Fitting a minibinder to an acyl carrier protein

How can a binder cover exposed hydrophobic side chains when carboxylates, which are costly to take out of water, lie all around them? That is the problem posed by this site on the acyl carrier protein of a Nitrospiraceae bacterium. All structures here are computer models, and every effect on binding is predicted from them, not measured.

Target sequence: MSEEINNVILDVLAKHTQIDREKVNLETRLNSIGVDSLMMVEIIFDLEERFDISIPDPEFVGQQNKQFETVADVVRVVKDLIEQQTAS

Starting minibinder, 90 residues: QSEREKRRILRRVKREVFRRNLKRFRRLREEGGISREQLEELFQIMLRVSESMAEKYMKEKGELDEEEVEELVDMIVDEVDEEFDEVLKQ

In silico complex, binder last:
């Protein structure tokens, strides 16, 4: 489960940034690989579809999203939502 | 399952409406002619219009086929364009 989630997230990030997947790790800062606020919205929509979850719509535009600074932040939020929205 | 299917359609609709407006959002952000607050307002308007119109349309039509989803997206994009023009006119 945990490795599958990580792999899907890395695939989505690589797809949108065009960066080799092996160059991205959990400590990678999203802005260092070219993820801006609008691209983050696209990534969030892709993740919602792939995991069948609903990610609350924070303030994405105009400023870097403080909730999502690193890849690890994305992984943590996705894992939490999967547990909340699929667990009894 | 009906509620889950409705949420999937809503997510798809929001994504497609956003994609059709993505070029406009990028241009507005890069040109710097509007405030950060106005750009966020436009984004929230897009989300709210998408949710409101999608819910109304699904309530009237029930489950939607691919053609009906595309029709809904077209209608939402048109409404969003009008609302953006109102905000940007200010």
């Amino acid at each position: 489960m945990s490795e599958e989630i990580n792999n899907v997230i890395l695939d989505v990030l690589a797809k949108h940034t065009q960066i080799d997947r092996e160059k991205v790790n959990l400590e990678t800062r999203l802005n260092s690989i070219g993820v801006d606020s609008l691209m983050m919205v696209e990534i969030i929509f892709d993740l919602e579809e792939r995991f069948d979850i609903s990610i609350p719509d924070p303030e994405f535009v105009g400023q870097q999203n403080k909730q999502f600074e690193t890849v690890a932040d994305v992984v943590r939020v996705v894992k939490d939502l999967i547990e909340q929205q699929t667990a009894s | 399952q009906s509620e889950r299917e409705k949420r999937r359609i809503l997510r798809r609709v929001k994504r497609e409406v956003f994609r059709r407006n993505l070029k406009r959002f990028r241009r507005l952000r890069e040109e710097g002619g509007i405030s950060r607050e106005q750009l966020e307002e436009l984004f929230q308007i897009m989300l709210r219009v998408s949710e409101s119109m999608a819910e109304k349309y699904m309530k009237e039509k029930g489950e939607l086929d691919e053609e009906e989803v595309e029709e809904l997206v077209d209608m939402i994009v048109d409404e969003v364009d009008e609302e953006f023009d109102e905000v940007l006119k200010q």

Each design is made from the current lead, initially the starting minibinder, and compared with it. Target residues are always labelled as such; all others belong to the binder.

Q: On binder helix 1, R8 and R26 form salt bridges with target D52 and E42, and F25 rests on target L38. On helix 2, E51 lies near the like-charged target D57. What does R8K+F25L+R26S+E51D do?

A: Predicted binding is weaker, and the design cannot be placed reliably on the target. Losing the R26 charge or the F25 ring may contribute, but neither is isolated here.

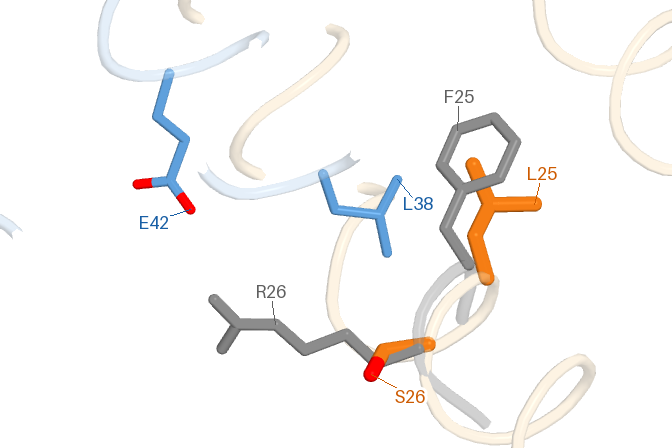
R26S and F25L overlaid on the earlier pose near target L38 and E42, with old side chains gray, new ones orange and target residues blue. Dashes in these pictures mark polar contacts in a single prediction; the description keeps to bonds found in a majority of the models.

Q: Q44, on helix 2, grazes target P58. What follows from Q44L?

A: Predicted affinity is about the same, so the current lead stays. Leucine meets target V61, while F43 shifts from target V41 and V61 to target S37 and L38. The gains and losses may cancel.

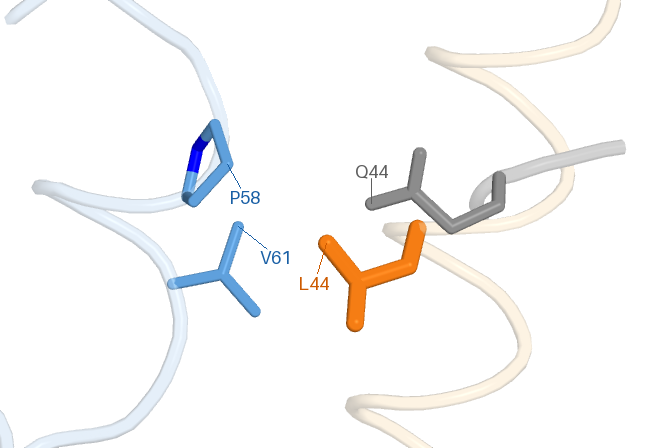
Q44L beside target P58 and V61.

Q: L39, on helix 2, lies against target V61. How does L39Q fare?

A: The predicted effect is negative, and no dependable pose emerges. A polar amide is probably a poorer partner for valine than leucine is.

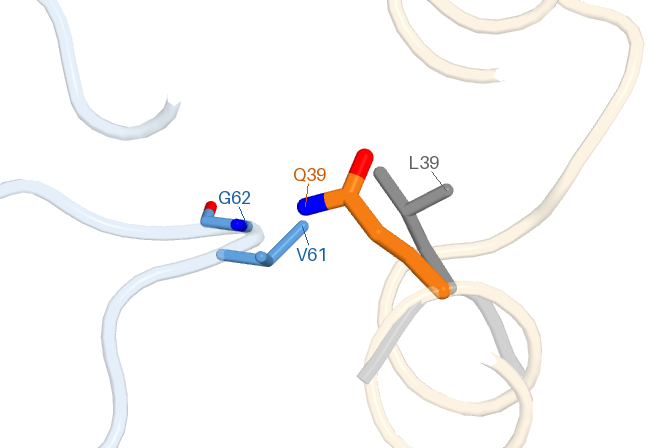
L39Q overlaid on the earlier pose near target V61 and G62.

Q: On helix 2, F43 contacts target V41, F60 and V61, and L47 contacts target D57. What about F43L+L47R?

A: Predicted binding hardly changes, and the pair is not kept. L43 sits against target S37 and L38, and R47 forms salt bridges with target D57 and E59. However, R4 and R11 lose contacts with target D52, which may offset any benefit.

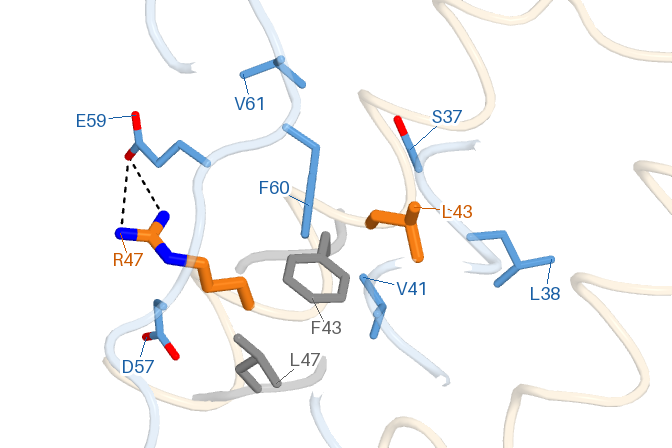
F43L+L47R with target S37, L38, V41, D57, E59, F60 and V61.

Q: R7, on helix 1, has no steady partner, while E40, on helix 2, presses against the like-charged target E59. What does R7E+E40R do?

A: Predicted affinity increases, and this becomes the current lead. E7 brushes target S54, R40 lies along target V61 and Q63, and R4 gains hydrogen bonds to the backbone of target D52 and Q85. Relieved repulsion or better seating of helix 1 could be responsible; neither mutation can be credited alone.

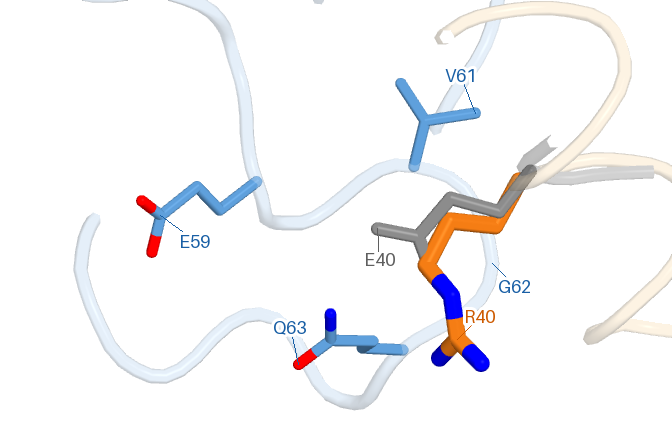
E40R among target E59, V61, G62 and Q63.

Q: F43 now touches target V41, P58 and V61. What happens with F43L alone?

A: Predicted binding is stronger, and the mutation is carried forward. L43 settles against target S37, L38 and V41, while L47 reaches target F45 and F60, and Q44 reaches target V61. The smaller side chain may let helix 2 fit more closely, a benefit perhaps masked earlier by L47R or the different background.

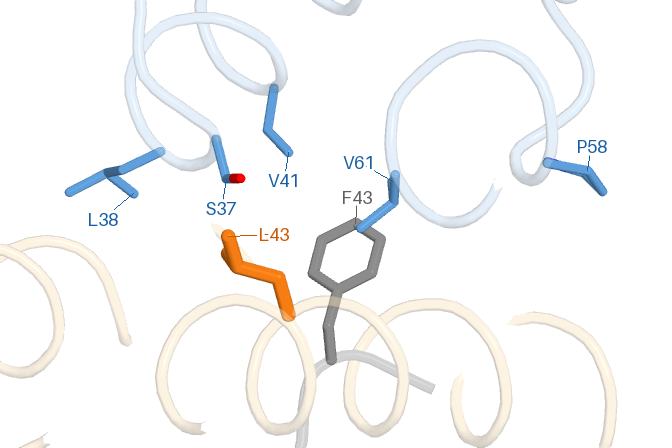
F43L with target S37, L38, V41, P58 and V61.

Q: F25 covers target L38. What is the effect of F25L alone?

A: Predicted affinity decreases, so F25 stays. Leucine still touches target L38, though R11 loses its packing against target D52. The broader aromatic ring probably covers this hydrophobic spot better.

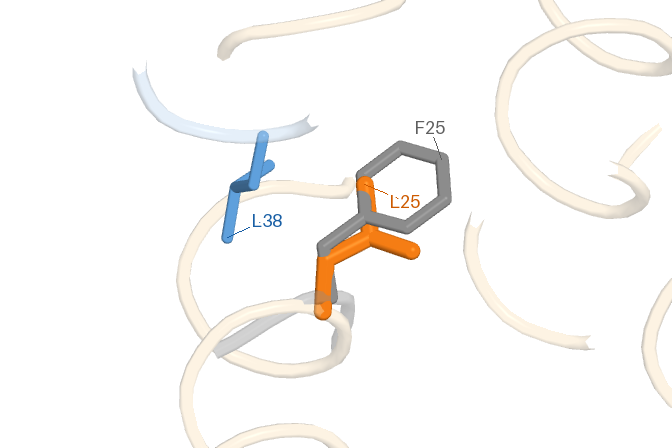
F25L next to target L38.

Q: In the current lead, R40 only skims target S37 and V61. What does reversing its charge with R40D do?

A: The predicted effect is neutral, and the current lead stands. D40 hydrogen-bonds to target S37 and touches target G62. Positive charge is apparently not required here.

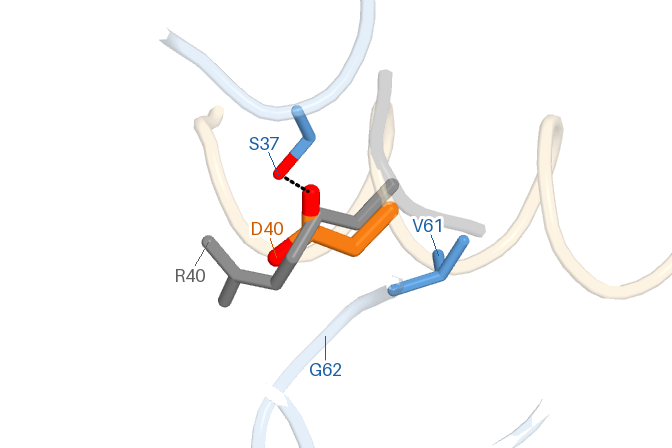
R40D near target S37, V61 and G62.

Q: On helix 1, E7 grazes target S54, while R11 bridges to target D52 and hydrogen-bonds to target I53 and S54. Q44 touches target V61, and L47 touches target F45, D57, F60 and V61. How does E7D+R11Y+Q44H+L47N fare?

A: Predicted binding is far weaker, with no trustworthy pose. Disrupting the R11 network and making position 47 polar are both plausible causes.

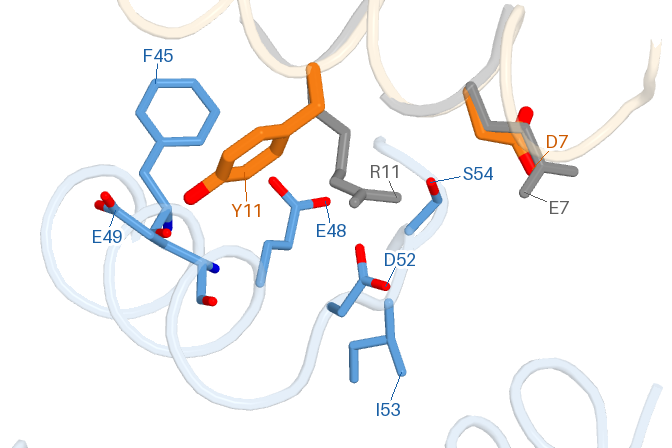
R11Y and E7D overlaid on the earlier pose near target E48, D52, I53 and S54.

Q: Along helix 1, R4, R26 and R29 pair with target D52, E42 and D36 respectively, and F25 covers target L38. What follows from R4Q+F25L+R26L+R29K?

A: Predicted affinity decreases sharply. K29 keeps its salt bridge and both leucines touch target L38, but Q4 has no lasting partner. Removing charges at 4 and 26 probably compounds the cost already seen for F25L.

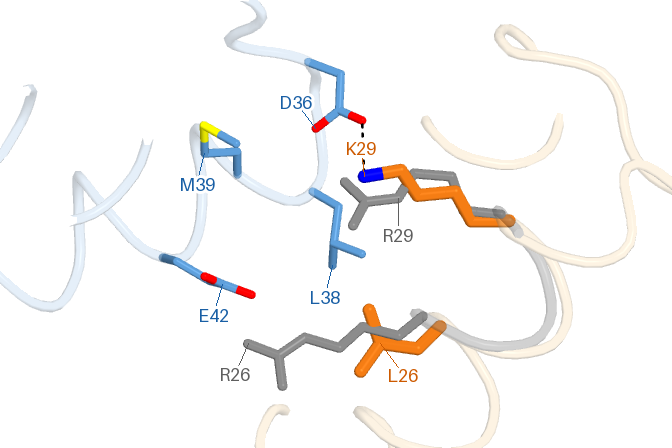
R29K and R26L with target D36, L38, M39 and E42.

Q: R29 pairs with target D36, R40 skims target S37 and V61, Q44 touches target V61, and E51 sits near target D57. What does R29K+R40D+Q44S+E51R do?

A: The predicted effect is positive, and all four mutations enter the current lead. K29 retains its bridge, D40 hydrogen-bonds to target S37 and meets target F60, and S44 brushes that same ring. R51 forms a salt bridge with target D57. Turning repulsion into attraction is an appealing explanation, especially as R40D alone is neutral, but E51R is not isolated.

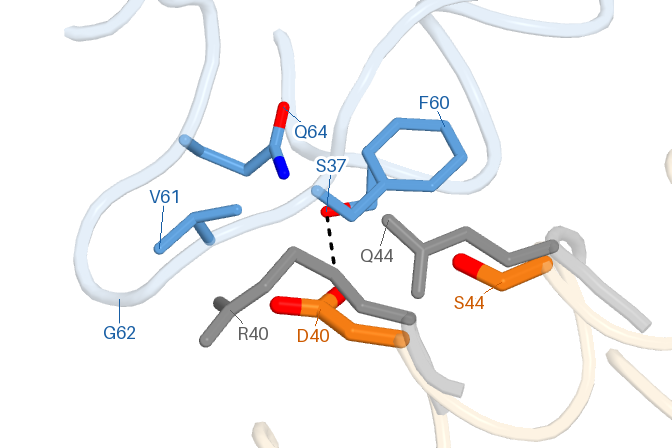
R40D and Q44S near target S37, F60, V61 and G62.

Q: R4 engages target D52 and Q85, D40 and L43 both meet target S37 and F60, and R51 pairs with target D57. What about R4K+D40E+L43M+R51Y?

A: This design has weaker predicted binding. E40 and M43 preserve their predecessors' contacts, but K4 scarcely reaches its partners and Y51 finds none. The loss therefore probably comes from replacing one or both arginines.

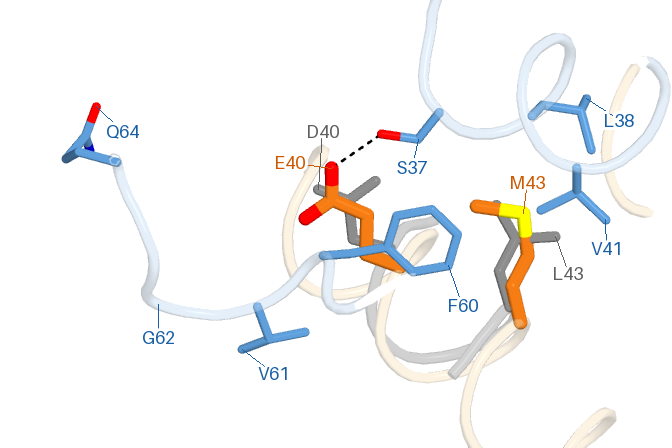
L43M and D40E with target S37, L38, V41 and F60.

Q: On helix 1, R15 lies on target F45 and pairs with target E49, while F18 nestles among target L38, V41, E42 and F45. F25 and L43 also touch target L38. How does R15Q+F18A+F25Q+L43F fare?

A: The predicted effect is strongly negative, and the pose is uncertain. Stripping away two aromatic rings and a salt bridge probably undermines the center of the interface, and L43F also reverses an earlier gain.

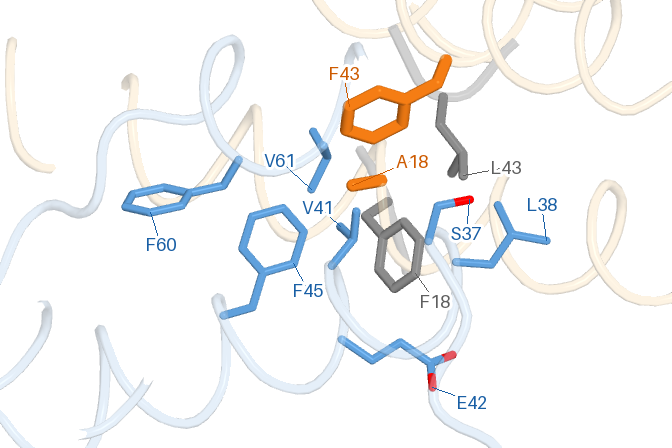
L43F and F18A with target L38, V41, E42, F45 and F60.

Q: K14, on helix 1, touches target F45 and pairs with target D57. F18 and F25 share target L38, and R36, on helix 2, has no steady contact. What does K14N+F18I+F25V+R36Q do?

A: There is a large decrease in predicted affinity. N14 and Q36 hold nothing, I18 keeps only target F45, V25 hardly reaches target L38, and E7 and R11 lose hydrogen bonds. Smaller branched side chains seem unable to replace the rings, though the lost K14 bridge may also matter.

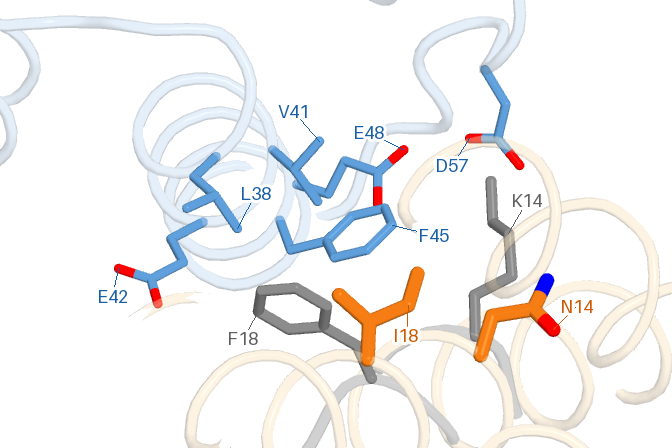
F18I and K14N with target L38, V41, F45 and D57.

Q: L22, on helix 1, lightly touches target L38 and E42, and R26 pairs with the latter. What follows from L22K+R26L?

A: Predicted binding is essentially unchanged, and neither mutation is kept. K22 takes over the salt bridge to target E42, while L26 leans on target L38. That charge can apparently come from either helical turn.

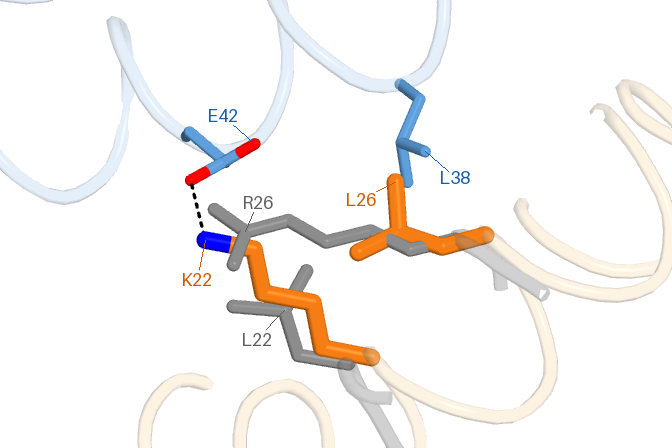
L22K+R26L beside target L38 and E42.

Q: R11 spans target E48, D52, I53 and S54, and F18 contacts target L38, V41, E42 and F45. What about R11Q+F18Y?

A: Predicted affinity decreases. Y18 keeps the ring's contacts and adds a hydrogen bond to target E42. Q11 still reaches target E48 and the target I53 backbone but loses target D52 and S54. That loss is the likelier cause, although a cost from the tyrosine hydroxyl cannot be excluded.

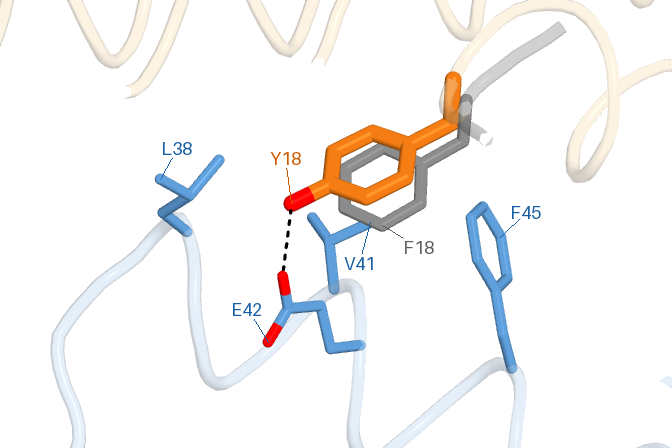
F18Y among target L38, V41, E42 and F45.

Q: K59, on helix 2, makes no persistent contact with the target. What does K59A do?

A: Predicted affinity holds level, and the current lead is retained. Alanine has no partner either, as expected for a position outside the interface.

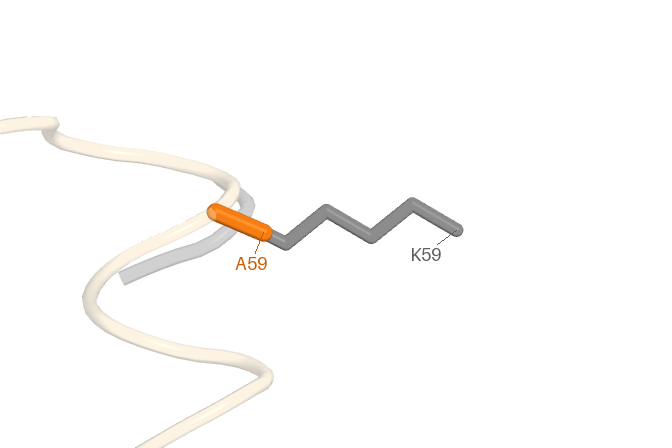
K59A, with no target residue close enough to draw.

Q: L22 grazes target L38 and E42. How does L22R fare with R26 still present?

A: The predicted effect is negligible, so L22 stays. R22 forms no stable contact, perhaps because R26 already serves target E42.

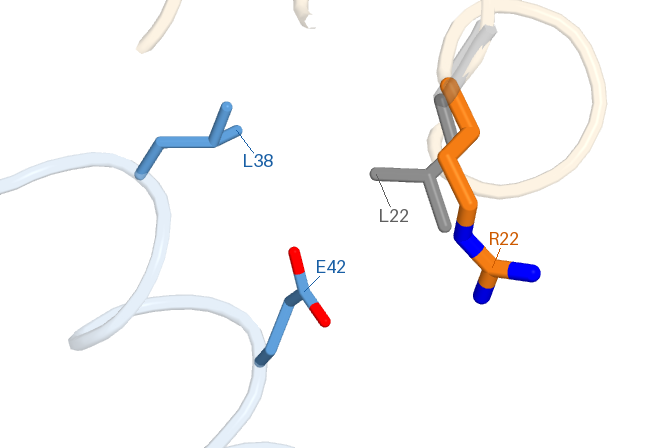
L22R near target L38 and E42.

Q: E7 hydrogen-bonds to target S54, and R8 pairs with target D52. What follows from E7H+R8N?

A: Predicted binding is weaker. Both new residues merely brush those partners, R11 loses its hydrogen bond to target S54, and R15 slips off target F45. The original pair probably helps to seat this end of helix 1.

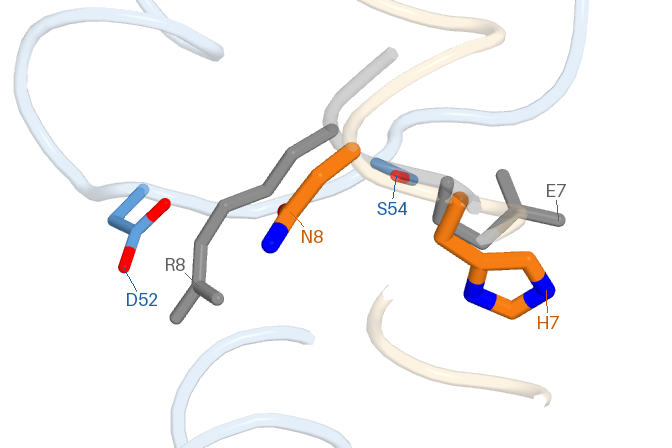
E7H+R8N beside target D52 and S54.

The best design overall is the one produced by R29K+R40D+Q44S+E51R. Relative to the start it carries R7E+R29K+E40D+F43L+Q44S+E51R. Its predicted binding is far stronger, and its interface is modelled with confidence.

Final sequence: QSEREKERILRRVKREVFRRNLKRFRRLKEEGGISREQLDELLSIMLRVSRSMAEKYMKEKGELDEEEVEELVDMIVDEVDEEFDEVLKQ

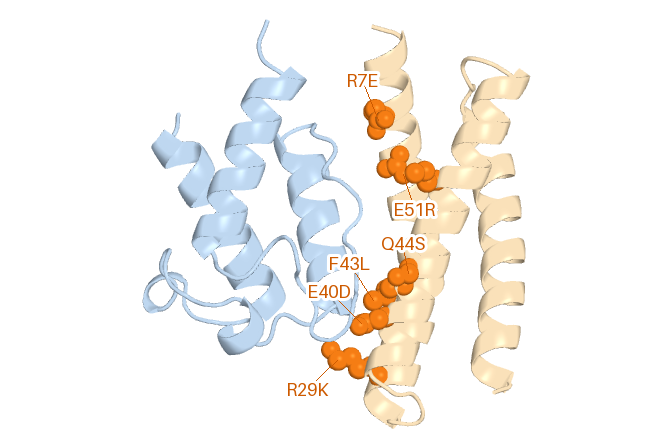
The final complex, with the target pale blue, the binder pale orange and side chains that differ from the start as orange spheres.

The predictions favor a hydrophobic center bordered by positive charges. In the center, they favor aromatic rings at binder positions 18 and 25, together covering target L38, V41 and F45. Helix 2 does best with leucine at 39, 43 and 47, although the evidence for 47, like that for 18, comes only from combined mutations.

Around the center, the favored design pairs R4, R8 and R11 with target D52, K14 and R51 with target D57, R15 with target E49, R26 with target E42, and K29 with target D36. Arginine seems especially suited to 4 and 11, where it also hydrogen-bonds to the target backbone. E7 and D40 add hydrogen bonds to target S54 and S37, and positions 22, 40, 44 and 59 tolerate the single mutations tried.

The predictions argue against shrinking the central rings, putting a polar residue at 39 or phenylalanine at 43, and removing a salt bridge without supplying another partner for the target's carboxylate.